Side-chain changes in a nanobody designed against a Pseudomonas aeruginosa peptide beta-hydroxylase

The target, an aKG-HExxH-type peptide beta-hydroxylase or possibly one domain of it, had the sequence: METAWPELHAQIEECVRIFGYLPDAAFRSCSAARYSGIVYLGNMDESLLDLEESIVHETGHQVLYQLGEMTRLTLPQTPLEANYVLPWSGSRRDLFGFLHAHYIYALLVKYYWRRANLDGREAAECRGRALLILSGCLKATPMLQGDANLTEQGRIIVERLAEELAELDGEIRGRVRHEREKANAEATG

The starting binder, a 118-residue nanobody (VHH), had the sequence: QVKLEESGGGLVQAGGSLRLSCAASGSVSSIFELGWFRQAPGKEREFVADIDLNLGRLYYADSVKGRFTIYRDNYKNTVYLQMNSLKPEDTAVYYCNAFIALYMRDYWGQGTQVTVSS

Here is the predicted structure of the unmutated complex.
Amino acid sequence: METAWPELHAQIEECVRIFGYLPDAAFRSCSAARYSGIVYLGNMDESLLDLEESIVHETGHQVLYQLGEMTRLTLPQTPLEANYVLPWSGSRRDLFGFLHAHYIYALLVKYYWRRANLDGREAAECRGRALLILSGCLKATPMLQGDANLTEQGRIIVERLAEELAELDGEIRGRVRHEREKANAEATG
Amino acid sequence: QVKLEESGGGLVQAGGSLRLSCAASGSVSSIFELGWFRQAPGKEREFVADIDLNLGRLYYADSVKGRFTIYRDNYKNTVYLQMNSLKPEDTAVYYCNAFIALYMRDYWGQGTQVTVSS
């Protein structure tokens, strides 16, 4: 994790210290303790990548909750109805939940792509996960762009993510196509 | 697992047209991209065209842009390659391909021969 994304690793360390004293600290501390005690054991029993994904996912929630305490990402009149369908799961969310999911999955695309570029044992699985999550992010992006219930800060986040995802789309697709062609040429020998 | 059944190959004169079809069966909901590669004698297999099934985006190799059209029939889990203005250099075995992104795995059809005479 630190080798793949040192800046994210430093952010995780900061967020964990900060959240040790939040109002729902039992959940946050229990999530950190569960990752150390239960989630680490369960995820280590199933896969290292599932543990890494859980840590990145929870960090994304913490970043967005801290940001939400400092500024609003959606307007007060935003409908609470679950009118958005998540591209990744098909689950329904309101705008706030949809924006949260989009941010977290965009973070996971970046993490899995960095992890893949270490060329470790899990590199192929990381490329597959990055490509699948990216596809969902690209589908979600136009659903958020221009949404009248986003604040200026919400729009800035959505547009920044859109730019980053477009760059990743070109890079990941090109690399995946190259690796597929190489693997298939070797298999036909 | 995915099974792919191709048809539509044959012999055609330069400037002519052919339409290839590929019927997908099995775990078709897992398919990320569905499309076509080709392999000429003595050459490596090369990409021709595909469809990103989630985004609906179409991709073509530069050598076939404007001449080949890929499209699908959602009712039959079938992808088609319409090949127009065929050239002798299009002569190859054409393979249907299904890509499963989660496993980084490709499935292949048996191939169908396309021969373009001058």

The site lay on target helices, spanning Ala124 to Lys139 and Asp169 to Ala185. It combined nonpolar residues (Leu131, Leu132, Leu138 and Val176) with a run of arginines (Arg173, Arg177 and Arg180), and the nanobody approached it with all three CDR loops. Residues were numbered sequentially along each chain, without an antibody numbering scheme. All structures and outcomes here were computed, and none was measured in an assay. Each variant was built on and compared with the reference, meaning the best design up to that point.

The change p.Arg57Tyr, in CDR2, was predicted to diminish binding. Binder Arg57 had formed a salt bridge with target Asp169 and lain against target Arg173, despite their like charges. Tyrosine only grazed target Leu138. Framework Phe47 picked up contacts with target Arg177 and Glu181, but these apparently did not make up for the lost charge pair. The starting design remained the reference.

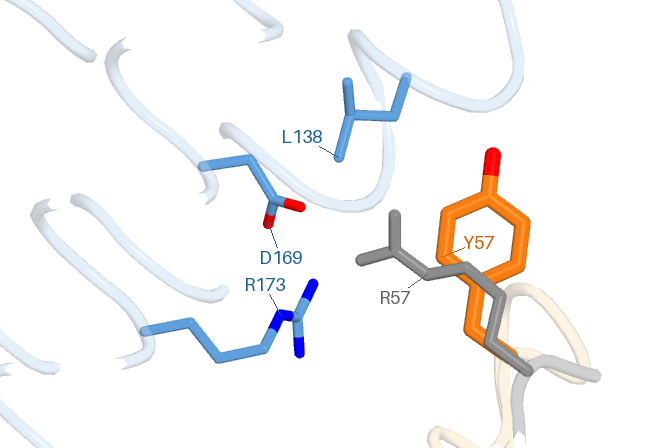
The p.Arg57Tyr change near target Leu138, Asp169 and Arg173, with the old side chain in gray, the new one in orange and target residues in blue. In every panel, a dashed line is a polar contact in that particular model; the discussion ignores those that don't recur across predictions.

Also in CDR2, p.Asn54Ile was predicted to be tolerated, with essentially no change in standing. The binder's asparagine had made a hydrogen bond to target Ser135, whereas the nonpolar isoleucine rested against the same serine. In this background the two kinds of contact seemed to be of similar value, and the change was not kept.

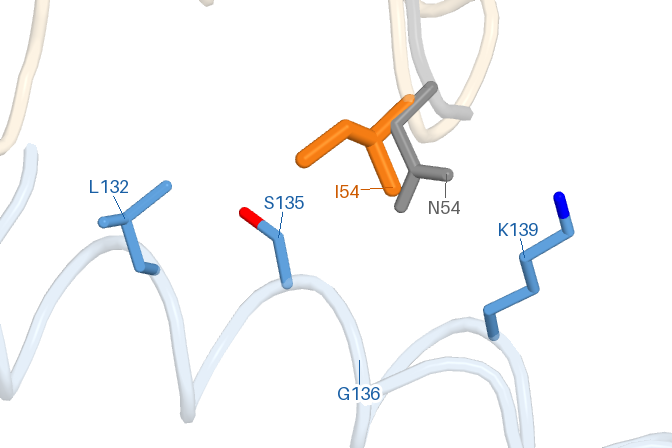
The p.Asn54Ile change with target Leu132, Ser135, Gly136 and Lys139.

The CDR3 change p.Phe99Asp was predicted to be severely damaging. Binder Phe99 had packed against target Val176 and Arg180, and without it the nanobody could not be placed reliably on the target. An aspartate might in principle pair with the arginine, but it is short, costly to bury and unable to cover a valine as an aromatic ring does. The loss of that nonpolar surface was a likely cause, and Phe99 was retained.

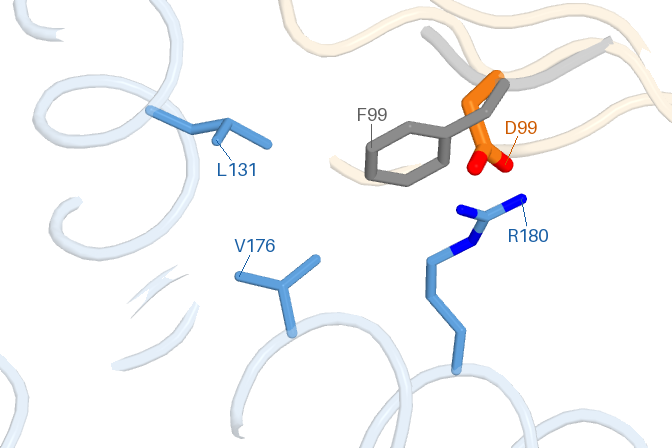
The p.Phe99Asp variant laid onto the reference pose, with target Leu131, Val176 and Arg180.

The CDR2 pair p.Asp52Ser + p.Tyr59Phe underperformed in silico by a wide margin and gave no dependable model of the complex. In the reference, binder Asp52 had formed a salt bridge with target Arg173, while binder Tyr59 had only brushed Arg173 and Arg177. The pair removed both a negative charge and a hydroxyl from beside these arginines. Either loss could have mattered, and since neither change was tested alone, their effects could not be separated. Both were discarded.

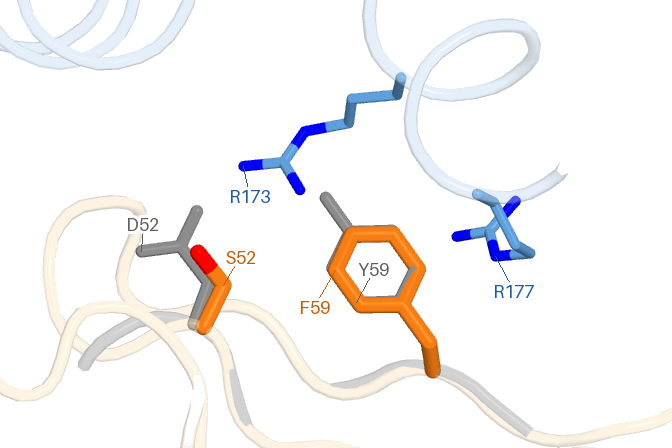
The p.Asp52Ser + p.Tyr59Phe variant laid onto the reference pose, with target Arg173 and Arg177.

With p.Phe99His, binding was predicted to diminish sharply, and the position of the nanobody again became uncertain. Histidine preserved a flat ring, but one smaller and more polar than the phenyl group that had covered target Val176 and Arg180. Together with the aspartate result, this suggested that binder position 99 needed a large hydrophobic surface, which aromatic character alone did not supply. The reference was unchanged.

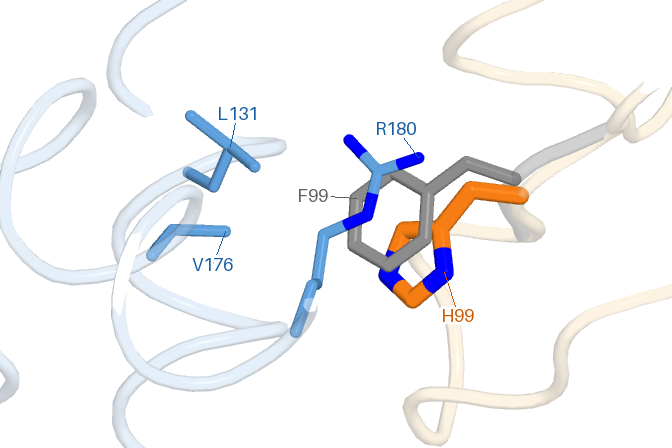
The p.Phe99His variant laid onto the reference pose, with target Leu131, Val176 and Arg180.

In CDR1, p.Glu33Tyr was predicted to boost binding. Binder Glu33 had formed salt bridges with target Arg173 and Arg180, whereas tyrosine packed against target Arg177. The salt bridge from binder Asp52 to Arg173 disappeared as well, so the gain came despite a loss of charge pairing. An arginine offers a long aliphatic stem and a flat guanidinium group, both suitable partners for an aromatic ring, and such packing may have been worth more here than the glutamate's charge. This variant became the reference.

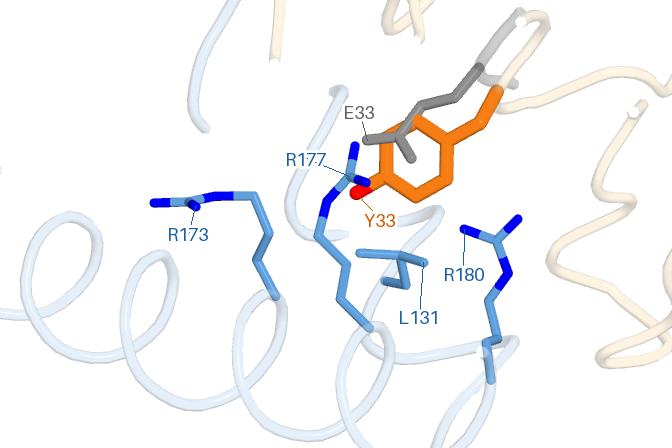
The p.Glu33Tyr change with target Leu131, Arg173, Arg177 and Arg180.

The CDR3 change p.Asp106Glu was predicted to be tolerated, leaving the design about level with the reference. Like aspartate, the longer glutamate formed a salt bridge with target Arg180 and a hydrogen bond to target Asn184. Contacts elsewhere shifted in both directions: binder Asp50 gained a salt bridge with Arg180, for example, while binder Tyr59 lost a hydrogen bond to target Arg173. The position appeared to accept an acid of either length, and Asp106 stayed.

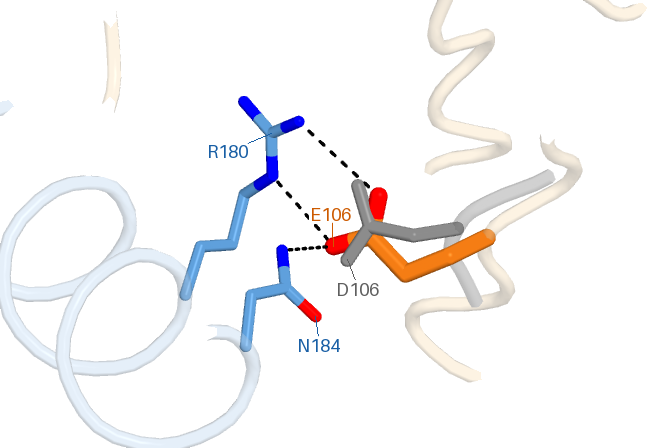
The p.Asp106Glu change with target Arg180 and Asn184.

A further CDR3 change, p.Ala101Asn, was predicted to be highly damaging. The methyl group of binder Ala101 had sat against target Leu131 and Leu132, and the variant yielded no trustworthy bound arrangement. Asparagine is both larger and more polar, and leucine side chains offer its amide no hydrogen-bonding partner. Crowding, burial of the amide or both could have been responsible. Alanine was kept.

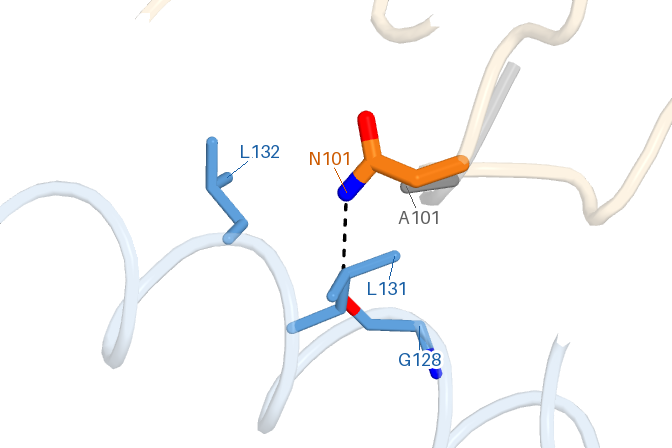
The p.Ala101Asn change with target Gly128, Leu131 and Leu132.

The variant p.Leu55Tyr, in CDR2, strongly underperformed in silico. Tyrosine maintained the binder leucine's packing against target Leu138 and Lys139 and also reached Ser135, while new hydrogen bonds appeared from binder Tyr33 to target Arg173 and from binder Asp52 to Ser135. However, Tyr33 left target Arg177, binder Ala101 left target Leu131, and binder Leu102 left target Leu132. The bulkier ring may have shifted the nanobody enough to loosen packing in the other loops. The change was not adopted.

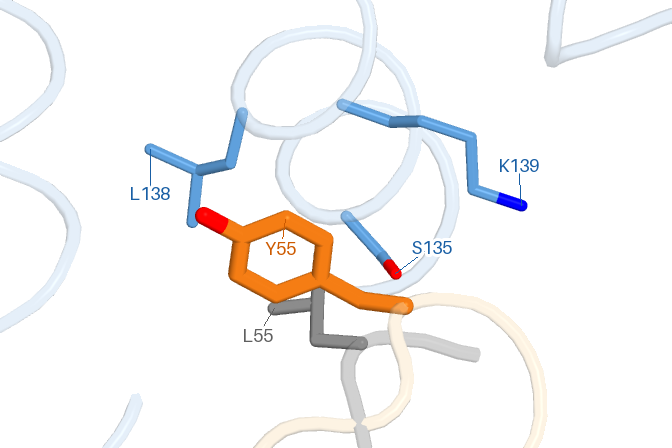
The p.Leu55Tyr change with target Ser135, Leu138 and Lys139.

Tested again, now in the presence of Tyr33, p.Asn54Ile was predicted to be advantageous. In this reference, binder Asn54 had a backbone-mediated hydrogen bond with target Lys139 in place of its earlier bond to Ser135. Isoleucine packed against both residues. Target Arg173 gained a hydrogen bond from binder Tyr33 and recovered its salt bridge with binder Asp52, although it lost contact with binder Tyr59, and binder Ala101 moved off target Leu131. The Asp52 bridge had already been present when this change first proved neutral, so its recovery might explain why isoleucine helped only now. The variant, carrying Tyr33 and Ile54, became the reference.

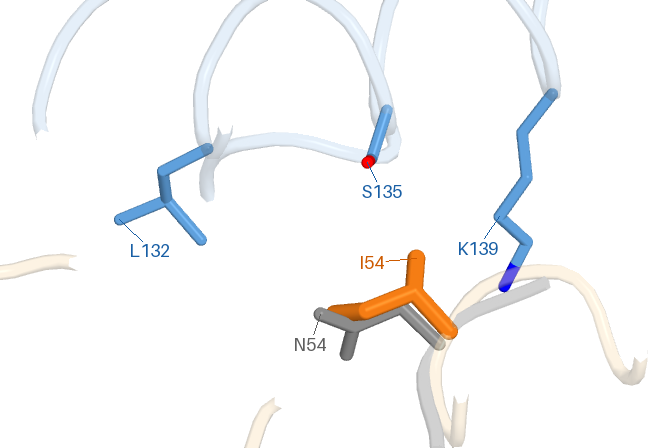
The p.Asn54Ile change in the Tyr33 background, with target Leu132, Ser135 and Lys139.

The CDR1 change p.Phe32Val was predicted to be damaging. Binder Phe32 had spanned target Leu131, Leu132 and Ser135, but valine made only glancing contact with Leu132. Binder Ala101 returned to Leu131 without rescuing the design. Valine was hydrophobic but probably too short to cover this patch, and phenylalanine was retained.

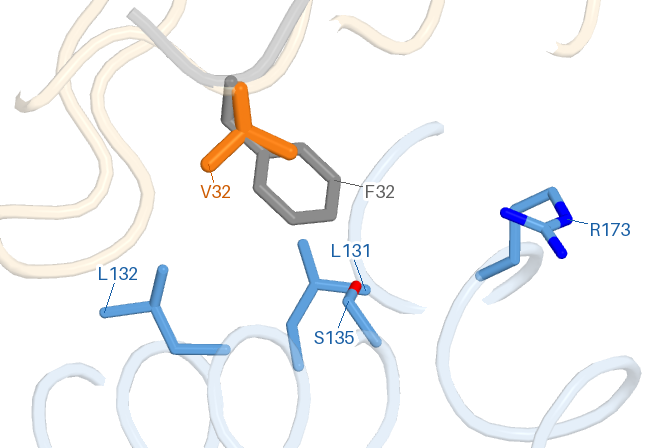
The p.Phe32Val change with target Leu131, Leu132, Ser135 and Arg173.

In CDR3, p.Leu102Ile was predicted to be tolerated and brought no clear gain or loss. The binder's leucine had packed against target Leu132, and its isomer leaned on target Arg129 instead. One nonpolar contact seemed to substitute for another, suggesting some freedom in this part of the loop. The reference kept Leu102.

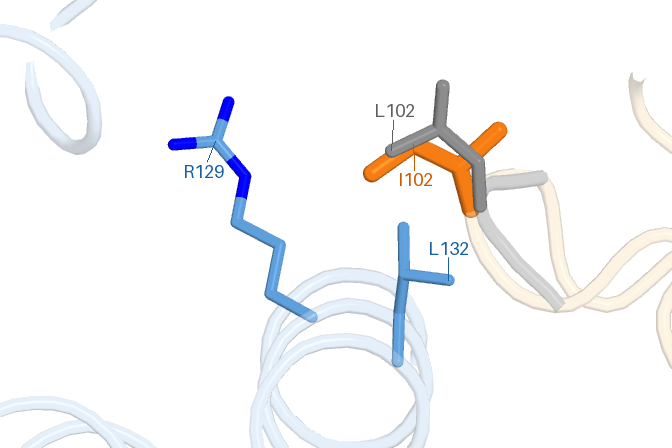
The p.Leu102Ile change with target Arg129 and Leu132.

Together, the CDR2 changes p.Asp50Ile + p.Arg57Lys were predicted to diminish binding greatly, and no reliable pose was obtained. Binder Asp50 had formed a salt bridge with target Arg177, which isoleucine could not reproduce. Binder Arg57 had paired with target Asp169; lysine kept the positive charge but lacked the reach and hydrogen-bonding geometry of the guanidinium group. The result was consistent with a need for these charge pairs, although it could not be assigned to either change. Neither was carried forward.

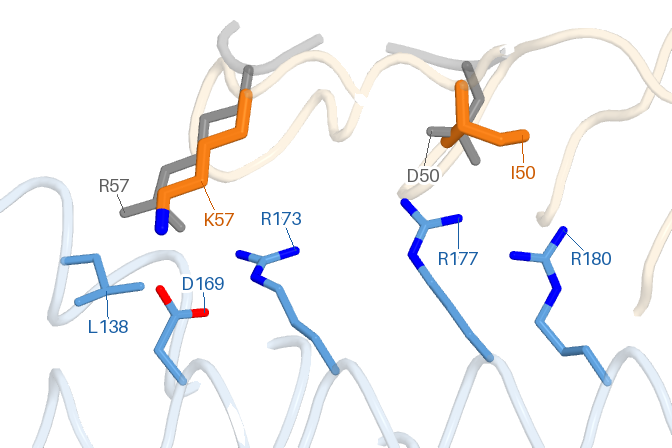
The p.Asp50Ile + p.Arg57Lys variant laid onto the reference pose, with target Leu138, Asp169, Arg173, Arg177 and Arg180.

The CDR2 pair p.Gly56Asp + p.Leu58Pro outperformed the reference in silico. Neither binder position made steady contact with the target before or after the changes, although nearby Asp52 gained a hydrogen bond to target Ser135. Direct contacts therefore did not explain the gain. Replacing a glycine and introducing a proline both restrict a backbone, so the pair may have settled the loop into a favorable shape, but their separate contributions were unknown. Both changes entered the new reference.

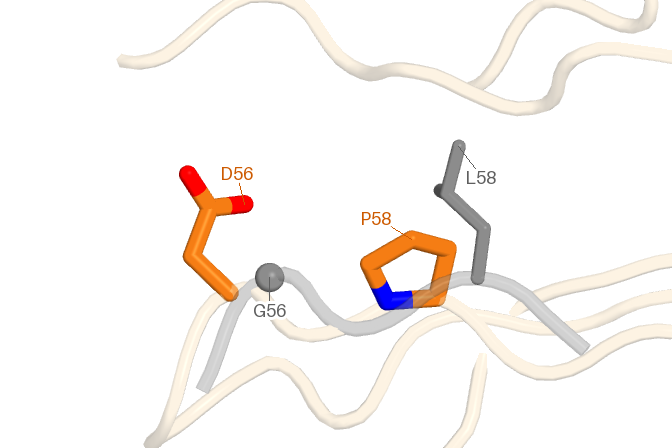
The p.Gly56Asp + p.Leu58Pro changes, with no target residue close enough to be drawn.

The combination p.Ile54Gly + p.Asn97Gln, in CDR2 and CDR3, was predicted to be very damaging. Binder Ile54 had packed against target Ser135, whereas glycine, lacking a side chain, scarcely reached Ser135 or Lys139. Binder Gln97 preserved the asparagine's hydrogen bond to target Arg180. Binder Asp52 lost its bond to Ser135, while new contacts arose from binder Glu44, Phe47 and Asp50 to target Ala185, Glu181 and Arg180, respectively. Lost packing and a looser CDR2 offered a plausible explanation, but an effect of the longer glutamine could not be excluded. The pair was rejected.

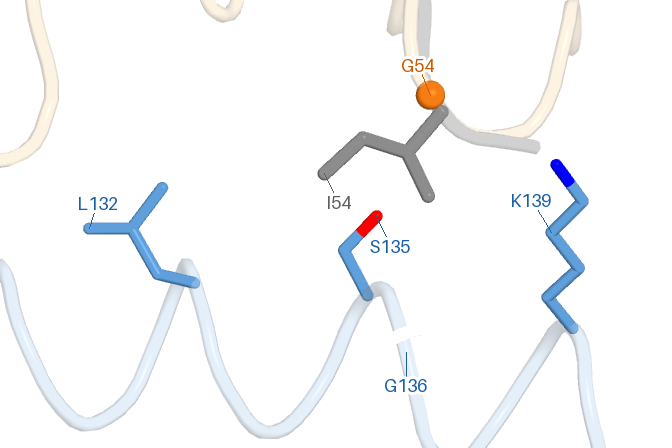
The p.Ile54Gly change of the paired variant, with target Leu132, Ser135, Gly136 and Lys139.

In CDR1, p.Phe32Tyr underperformed markedly in silico. Binder Tyr32 retained the phenylalanine's packing against target Leu131, Leu132 and Ser135, and added hydrogen bonds to Ser135 and the backbone of Leu131. These contacts did not account for the decline. The hydroxyl may have been costly to bury or awkward to fit against the helix. Alongside the valine result, this pointed to a preference for a large, wholly nonpolar side chain, and Phe32 stayed.

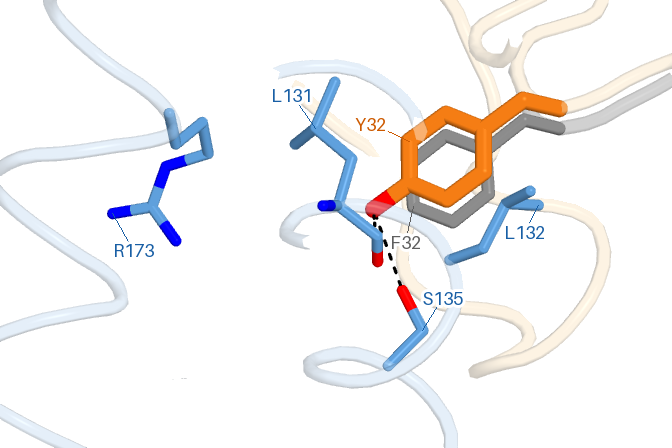
The p.Phe32Tyr change with target Leu131, Leu132, Ser135 and Arg173.

The best design overall carried p.Glu33Tyr + p.Asn54Ile + p.Gly56Asp + p.Leu58Pro. It far outperformed the starting nanobody in silico, and its interface was modelled with confidence. Its sequence was: QVKLEESGGGLVQAGGSLRLSCAASGSVSSIFYLGWFRQAPGKEREFVADIDLILDRPYYADSVKGRFTIYRDNYKNTVYLQMNSLKPEDTAVYYCNAFIALYMRDYWGQGTQVTVSS

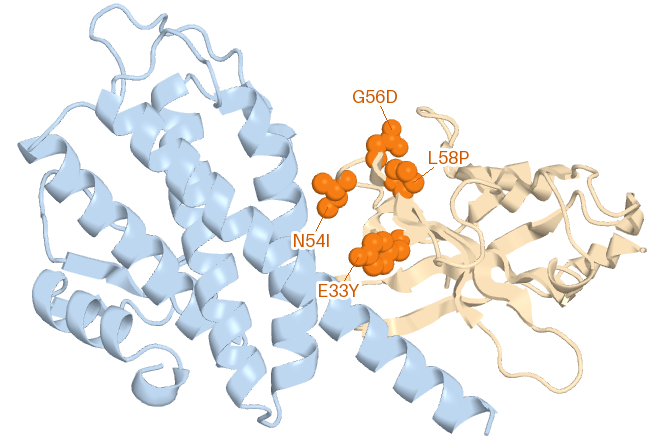
The whole final complex, with the target in pale blue, the binder in pale orange and the side chains that differ from the start as orange spheres.

Overall, the predictions favored closely fitted hydrophobic side chains over the target's nonpolar patches. Binder positions 32 and 99 did best with phenylalanine, the former on target Leu131, Leu132 and Ser135 and the latter on Val176 and Arg180, with binder Met104 also touching Val176. Leucine suited binder position 55, against target Leu138 and Lys139, and isoleucine suited position 54, against Ser135, once Tyr33 was present. Position 101 favored alanine over asparagine, while position 102 accepted leucine or isoleucine.

On the charged side of the site, the favored design mixed aromatic packing with complementary charges. Binder Tyr33 lay on target Arg177 and hydrogen-bonded to Arg173. Binder Asp50, Asp52 and Asp106 paired with target Arg177, Arg173 and Arg180, respectively, with glutamate also acceptable at 106. Binder Asn97 hydrogen-bonded to Arg180, and binder Arg57 paired with target Asp169. Behind these contacts, Asp56 and Pro58 were favored as a pair. The predictions argued against polar residues at binder positions 99 and 101, a smaller or hydroxylated side chain at 32, and tyrosine at 55 or 57. Paired changes that removed Asp50, Asp52 or Ile54 also fared poorly, and extra hydrogen bonds were no guarantee of better predicted binding.